Side-chain replacements in a nanobody against a STAS/SEC14 domain protein

The target is a STAS/SEC14 domain-containing protein from unclassified Deltaproteobacteria.

Target sequence: MSEIVIDHSCKPIIFAKFTGPPEDQGILKYLDASDVDIARGEPYVLILEAMKLDTLSTTQRKLFASWIETNRLEIQRLCAGQAYVVPSVLQRMVIRSIFMLQPMPVAYKVFSTPKEAWEWCLERLEENNVTFEERIRTCPISA

Starting nanobody, numbered sequentially like the target: QVQLVESGGGLVQPGRSLRLSCAASGYSKRFFRMAWYRQAPGKQRELVASITIIGLTDYADSVKGRFTISRDNGKNTVYLQMNSLKPEDTAVYYCNVGGRLYWGQGTQVTVSS

Predicted starting complex, target first:
């Protein structure tokens, strides 16, 4: 059974991880948490790690796309970037298929490791003048 | 400020039906997911049903086949049709939107002879 882990301990970097193949209930939990993050009204960057993203059904891809459509203005206002940590081209193709349905309105980038994603997210925060504690400059997620 | 107003609760005999509605106001955007929760005395609040903006539904096992959730996206309103009501359905029913952030005040449903 897949679980969704969401870690807000290093805000404004929000880290989320699907521990296995995403399932409907895990996806809904992730998107509910994303609704709360948007409603908080604070600038953020997101790292989503999803090693089994290639298992998403057409309906599941539409769920992600419809969430983006519903929240487009808020994402544009609050999100400085979205990083996706995935292992291969298959997962990158899934991400692209979602964004063909509903383009991501902010900068995004795909990475093989959480460390690379973390470094990119720090750059996004700096380029967007988002303040953050110095302690988060070190990625807490070990390889 | 989001405001949620539930209606449709009441006292009914077992086997009868009720229809709950919840209108969201004070917010111009559509909610991605709308839900009904319930809480019986001394118990934790539990999900009864939810529906996403694309119509994907989720139901608690205890209500599958008896309850139907629906929504009107244009009115930002969610409905719960509750058929074949049982005494164990007795609870305060709460409307929820915004990823558990916004809750109505609740409407009492009592199923009793």
């Amino acid at each position: 059974m897949s679980e969704i882990v969401i870690d807000h301990s290093c805000k404004p970097i929000i880290f989320a991880k699907f521990t296995g193949p995403p399932e409907d209930q895990g996806i809904l939990k992730y998107l509910d948490a994303s609704d709360v993050d948007i409603a908080r009204g604070e600038p953020y960057v997101l790292i989503l790690e999803a090693m089994k993203l290639d298992t998403l059904s057409t309906t599941q891809r539409k769920l992600f796309a419809s969430w983006i459509e519903t929240n487009r203005l808020e994402i544009q206002r609050l999100c400085a970037g979205q990083a996706y940590v995935v292992p291969s081209v298959l997962q990158r193709m899934v991400i692209r298929s979602i964004f063909m349905l509903q383009p991501m309105p902010v900068a995004y980038k795909v990475f093989s490791t959480p460390k690379e994603a973390w470094e990119w997210c720090l750059e996004r925060l700096e380029e967007n003048n988002v303040t953050f504690e110095e302690r988060i400059r070190t990625c807490p997620i070990s390889a | 400020q989001v405001q949620l107003v539930e209606s449709g609760g009441g006292l009914v005999q077992p086997g009868r039906s009720l229809r709950l509605s919840c209108a969201a106001s004070g917010y111009s955007k559509r909610f991605f997911r709308m839900a009904w929760y319930r809480q019986a005395p001394g118990k934790q609040r539990e999900l009864v049903a939810s529906i996403t903006i694309i119509g994907l539904t989720d139901y608690a096992d205890s209500v599958k086949g008896r309850f139907t959730i629906s929504r009107d996206n244009g009115k930002n309103t969610v409905y719960l049709q509750m058929n074949s009501l049982k005494p164990e359905d007795t609870a305060v029913y709460y409307c929820n939107v915004g990823g558990r952030l916004y809750w109505g005040q609740g409407t009492q449903v009592t199923v009793s002879s």

All structures and binding effects here are computed predictions, not measurements.

Q: Characterise the predicted binding outcome of K29→H in the nanobody's CDR1.

A: Greatly impaired binding is predicted, so the starting design remains the parent sequence. K29 hydrogen-bonds to target N71 and forms a salt bridge with target E74. Histidine is shorter and mostly uncharged, which probably costs these links, though the variant has no reliable pose to inspect.

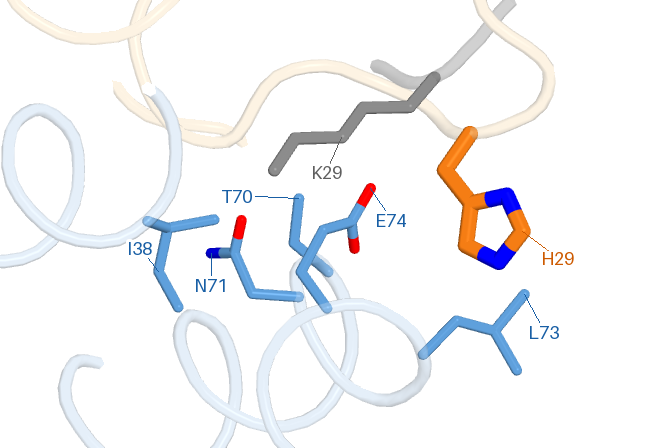
K29→H near target N71 and E74, with the old side chain gray, the new one orange and target residues blue. Only one of the repeated predictions is pictured each time, with dashes for its possible hydrogen bonds; the text counts only contacts that most of the models share.

Q: Is the F32→G/R33→I variant expected to bind worse than the parent sequence?

A: Yes, it is predicted to be far worse. In CDR1, F32 rests against target L31, L63, S66 and W67, while R33 touches target L28 and pairs with D32. The variant removes both the ring and the charge and cannot be placed confidently. Either loss could be responsible.

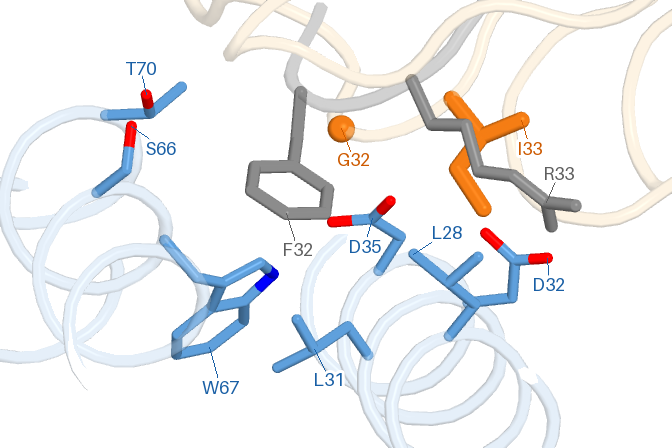
F32→G/R33→I near target L28, L31, D32 and W67.

Q: Compared with the parent sequence, does I53→F/L56→Y improve predicted binding?

A: Yes, predicted binding improves, and this becomes the parent sequence. In CDR2, I53 only grazes target S66 and T70, whereas F53 lies against E69 and T70. L56 contacts target L63; Y56 keeps that contact, reaches D24, L28 and T59, and hydrogen-bonds to D24. Nanobody F32 also gains target L28. The larger rings plausibly cover more surface, but their contributions cannot be separated.

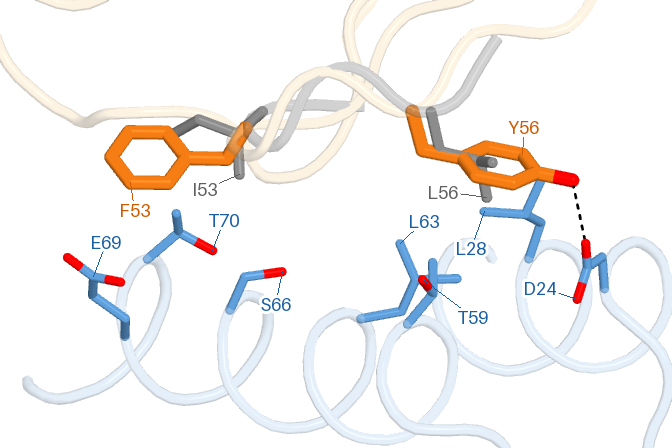
I53→F/L56→Y near target D24, L63, E69 and T70.

Q: Characterise the modelled binding outcome of L101→A.

A: Modelled binding is greatly impaired. L101 in CDR3 merely brushes target A39, yet with alanine the pose shifts and A101 meets target L73. Nanobody K29 loses its hydrogen bond to target N71, and nanobody T52 and F53 leave target L63 and E69, respectively. Leucine's slight contact does not explain so large an effect.

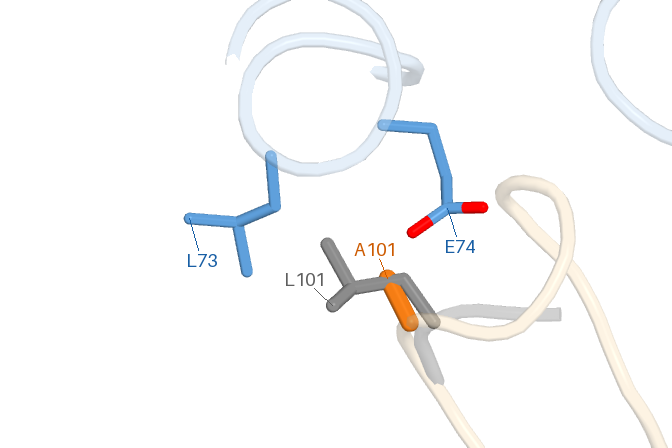
L101→A near target L73 and E74, with the old binder laid onto the new pose.

Q: Is the F32→Y variant predicted to bind worse than the parent sequence?

A: Yes, far worse in the prediction, with no dependable pose. F32 sits among target L28, L31, L63, S66 and W67. This largely nonpolar site may accommodate an added hydroxyl poorly.

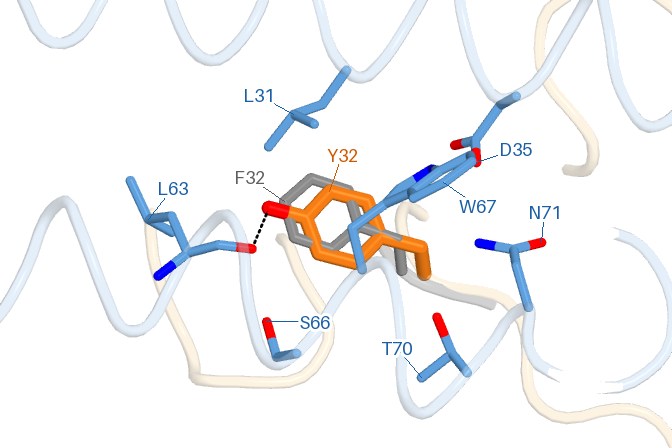
F32→Y near target L31, L63, S66 and W67.

Q: Does I54→A improve computed binding over the parent sequence?

A: No, computed binding declines. I54 in CDR2 leans on target K62 and L63, while alanine only skims S66. Nanobody R30 gains target T70, but nanobody F32 loses target L28 and L63, and nanobody T52 also loses L63. Alanine apparently gives up packing with too little in return.

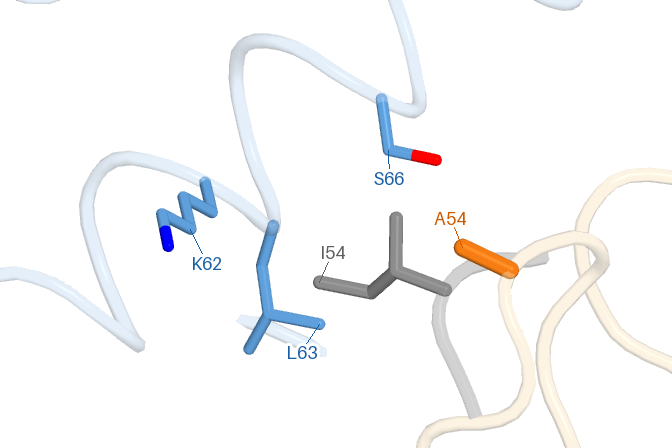
I54→A near target K62, L63 and S66.

Q: Characterise the predicted binding outcome of Y56→K/L101→D.

A: Binding is predicted to be severely impaired, and no convincing pose emerges. Lysine could in principle pair with target D24, but it lacks the ring that Y56 lays against target L28, T59 and L63. Aspartate puts a charge where L101 grazes target A39. Either replacement could account for the decline.

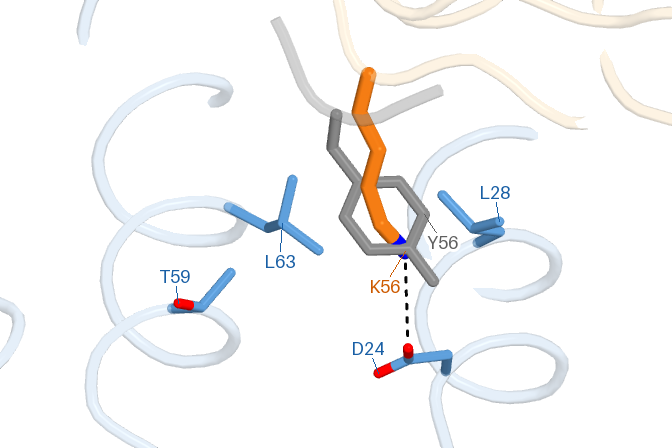
Y56→K near target D24, L28, T59 and L63.

Q: Is G98→K/G99→P expected to bind worse than the parent sequence?

A: Yes, it is expected to be much worse, and its placement is uncertain. Both CDR3 glycines lightly touch target D35 and V36, and G99 also approaches D32. Lysine adds bulk and proline restricts the backbone, so the loop may no longer fit.

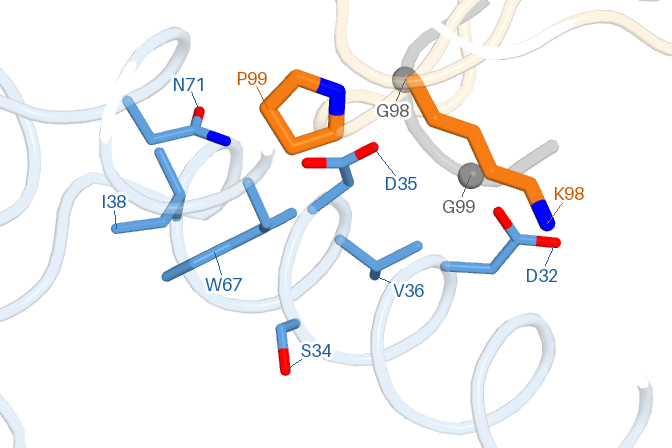
G98→K/G99→P near target D32, D35 and V36, with the variant laid onto the earlier pose.

Q: Compared with the parent sequence, does F32→I/Y56→M improve predicted binding?

A: No, predicted binding falls sharply, leaving no trustworthy pose. The replacements are hydrophobic, but they remove the F32 ring beside target L31 and W67 and the Y56 hydrogen bond to target D24. Hydrophobicity alone seems insufficient at one or both positions.

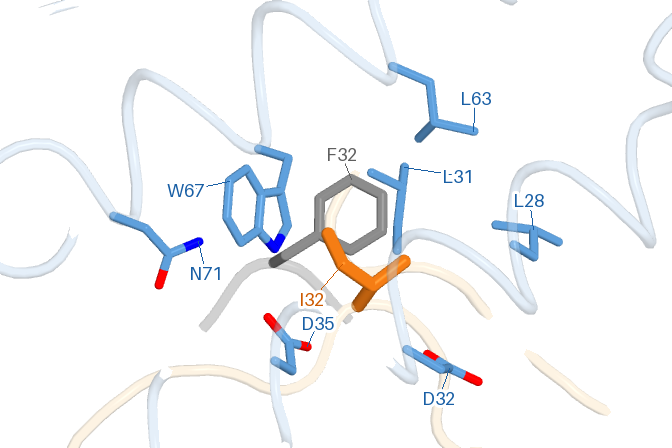
F32→I near target L28, L31, L63 and W67.

Q: Characterise the computed binding outcome of R30→L/R33→H.

A: Computed binding is greatly impaired, without a reliable pose. R30 in CDR1 makes only glancing contact with target T70, while R33 forms a salt bridge with target D32. Losing that bridge is a plausible cause, but R30→L may also contribute.

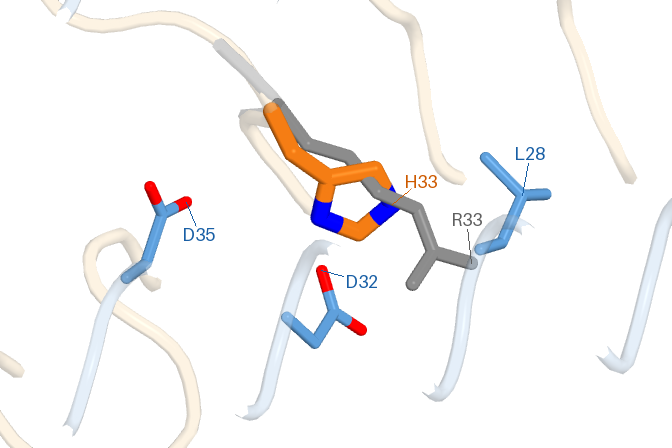
R33→H near target L28, D32 and D35, with the variant laid onto the earlier pose.

Q: Is the T52→V variant predicted to bind worse than the parent sequence?

A: No, it is predicted to be better and becomes the parent sequence. Both side chains contact target L63 from CDR2. Valine exchanges threonine's hydroxyl for a methyl, which probably suits a leucine neighbour. Nearby, nanobody R30 gains target T70 and nanobody I54 gains target S66. Nanobody F32 and I54 lose target L63, and nanobody Y56 loses target L28, so the gain is not simply a matter of more contact.

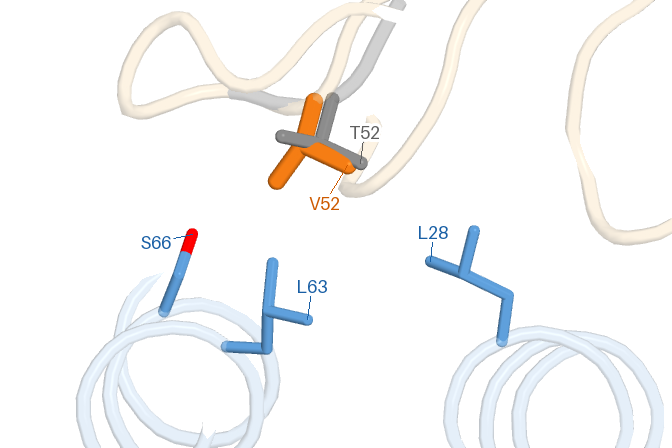
T52→V near target L28, L63 and S66.

Q: Does I54→S improve modelled binding over the parent sequence?

A: Yes, modelled binding improves, and this variant is the new parent sequence. I54 packs against target K62 and S66, whereas S54 hydrogen-bonds to S66 through its own backbone. Nanobody L101 also settles against target V36. Serine may let the loop adopt a better fit. Small size is unlikely to be the whole reason, since alanine fared worse, albeit in an earlier parent sequence.

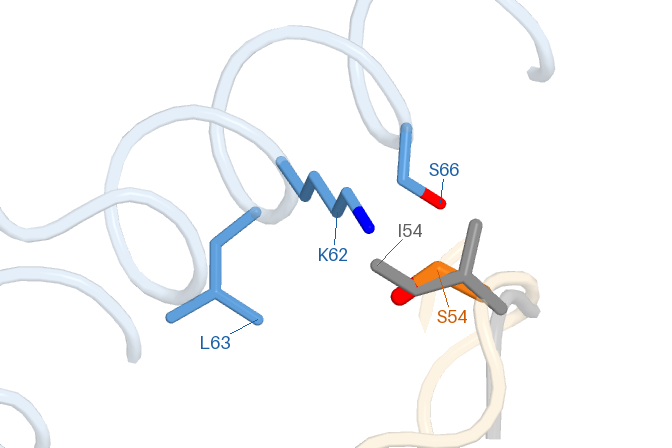
I54→S near target K62, L63 and S66.

Q: Characterise the predicted binding outcome of K29→R/Y56→L.

A: Predicted binding is greatly impaired. K29 bonds to target N71, E74 and the T70 backbone; arginine keeps the charge but only grazes I38, A39, N71 and E74. Leucine at 56 retains target L63 but gives up D24 and T59. Nanobody F32 gains target T70, while nanobody R30 loses a salt bridge to target E69 and nanobody F53 leaves target E69 and T70. Both replaced positions lose polar links, so neither can be singled out.

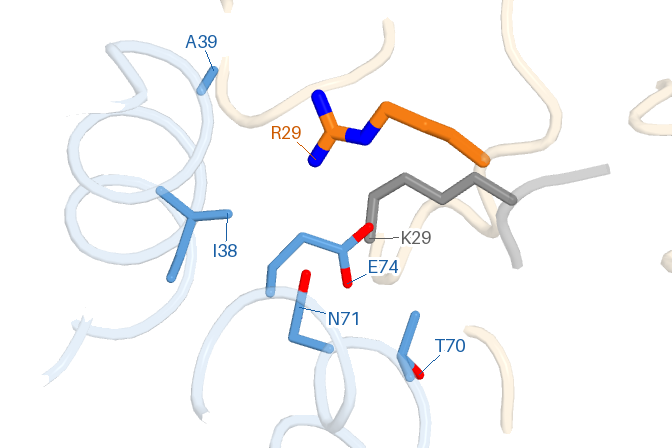
K29→R near target A39, T70, N71 and E74.

Q: Is F32→Y expected to bind worse than the parent sequence, which now carries V52 and S54?

A: Yes, it is predicted to be worse. Y32 keeps target L31, S66 and W67, trades L28 for T70, and hydrogen-bonds to the L63 backbone. However, nanobody K29 and F53 lose their links to target T70, and nanobody R30 loses its salt bridge with target E69. Accommodating the hydroxyl seems to cost more than its bond returns.

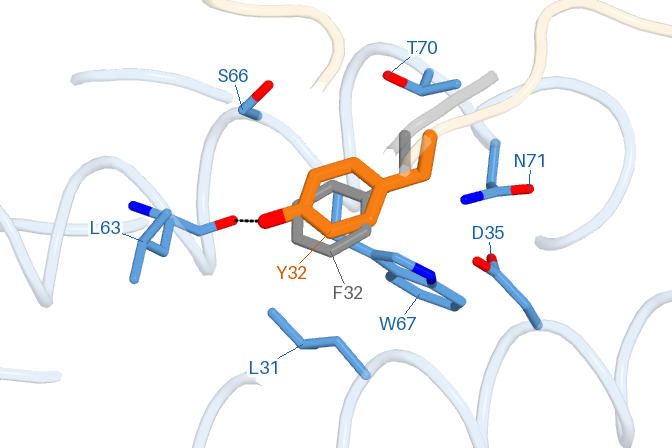
F32→Y near target L31, L63, W67 and T70.

Q: Compared with the parent sequence, does G98→N improve computed binding?

A: No, computed binding drops steeply. Asparagine presses against target D35, which glycine barely reaches. Meanwhile nanobody K29 loses its bond to the target T70 backbone, nanobody F32 loses target L28, and nanobody L101 loses target V36. A side chain here may disturb the seating of both CDR1 and CDR3.

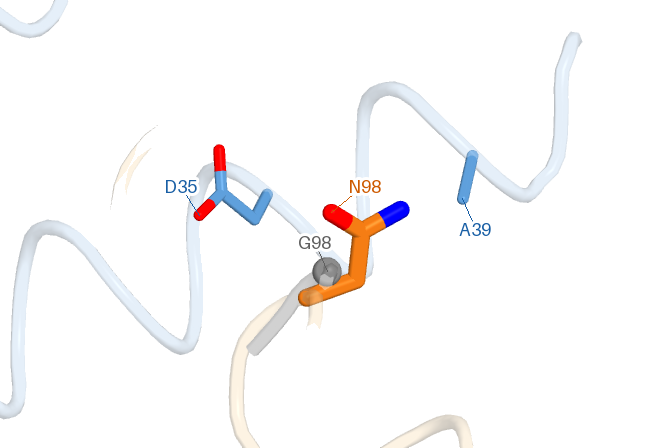
G98→N near target D35 and A39.

Q: Characterise the modelled binding outcome of K29→I.

A: Modelled binding is severely impaired, with no credible pose. Isoleucine can neither hydrogen-bond through its side chain to target T70 and N71 nor pair with target E74. Together with the histidine result, this suggests a need for lysine's long, charged side chain.

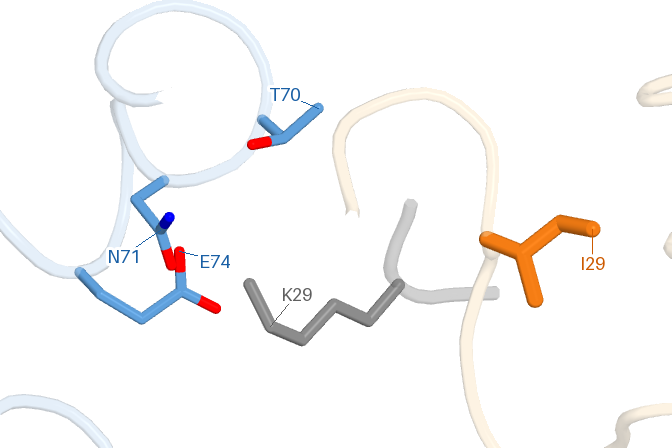
K29→I near target T70, N71 and E74, with the variant laid onto the earlier pose.

Q: Is the G98→R variant predicted to bind worse than the parent sequence?

A: Yes, it is worse in the prediction. Where glycine only brushes target D35 and V36, arginine forms salt bridges with D35 and E74, hydrogen-bonds to N71 and touches A39. Nanobody F32 loses target L28, as it does with N98. The new contacts do not explain the decline; perhaps the loop needs glycine's flexibility or small size.

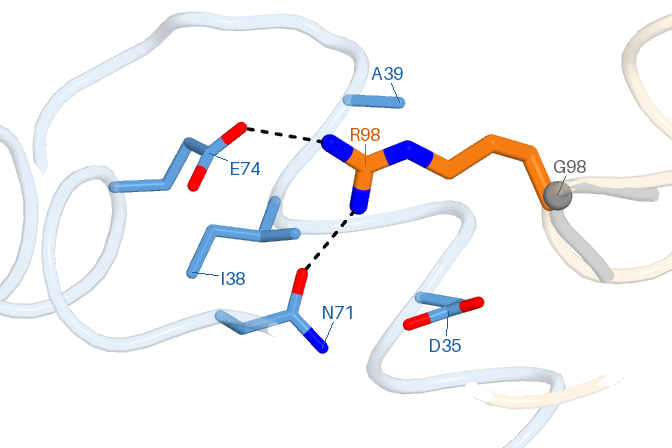
G98→R near target D35, A39, N71 and E74.

Q: Does F32→L improve predicted binding over the parent sequence?

A: No, predicted binding is far weaker and the pose is unresolved. Leucine is nonpolar, but probably cannot match the broad, flat face that phenylalanine presents to target L28, L31, S66 and W67.

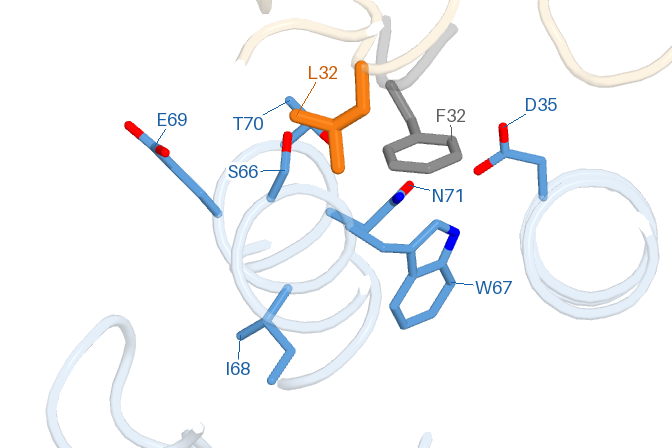
F32→L near target S66, W67 and T70, with the variant laid onto the earlier pose.

The best design carries T52→V/I53→F/I54→S/L56→Y, all in CDR2. It is predicted to bind far better than the start, with a confidently modelled interface.

Final sequence: QVQLVESGGGLVQPGRSLRLSCAASGYSKRFFRMAWYRQAPGKQRELVASIVFSGYTDYADSVKGRFTISRDNGKNTVYLQMNSLKPEDTAVYYCNVGGRLYWGQGTQVTVSS

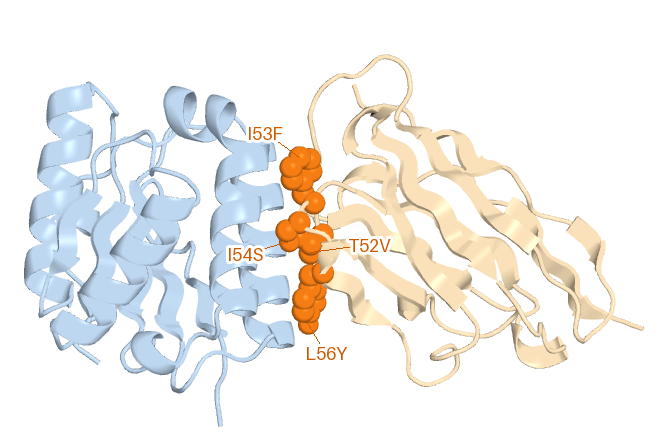
The final complex, with the target pale blue, the binder pale orange and side chains that differ from the start as orange spheres.

On this helical surface, the predictions favor a nonpolar centre flanked by polar links. In CDR1, they favor phenylalanine at 32 against target L28, L31, S66 and W67, and lysine at 29 for target T70, N71 and E74. Nanobody R30 and R33 pair with target E69 and D32, respectively, and appear worth keeping, although neither was replaced alone.

In CDR2, they favor valine at 52 against target L63 and serine at 54 beside target S66. The aromatic residues at 53 and 56 are favored as a pair, with F53 on target E69 and T70, and Y56 on target T59 and L63 while hydrogen-bonding to D24. Nanobody D58 adds a hydrogen bond to target Q25.

In CDR3, they favor keeping the glycines at 98 and 99, the latter replaced only in combination, and leucine at 101 beside target V36. They argue against removing the positive charges of CDR1, shrinking or hydroxylating the ring at 32, shortening L101, or adding bulk at 98, even when that creates new salt bridges.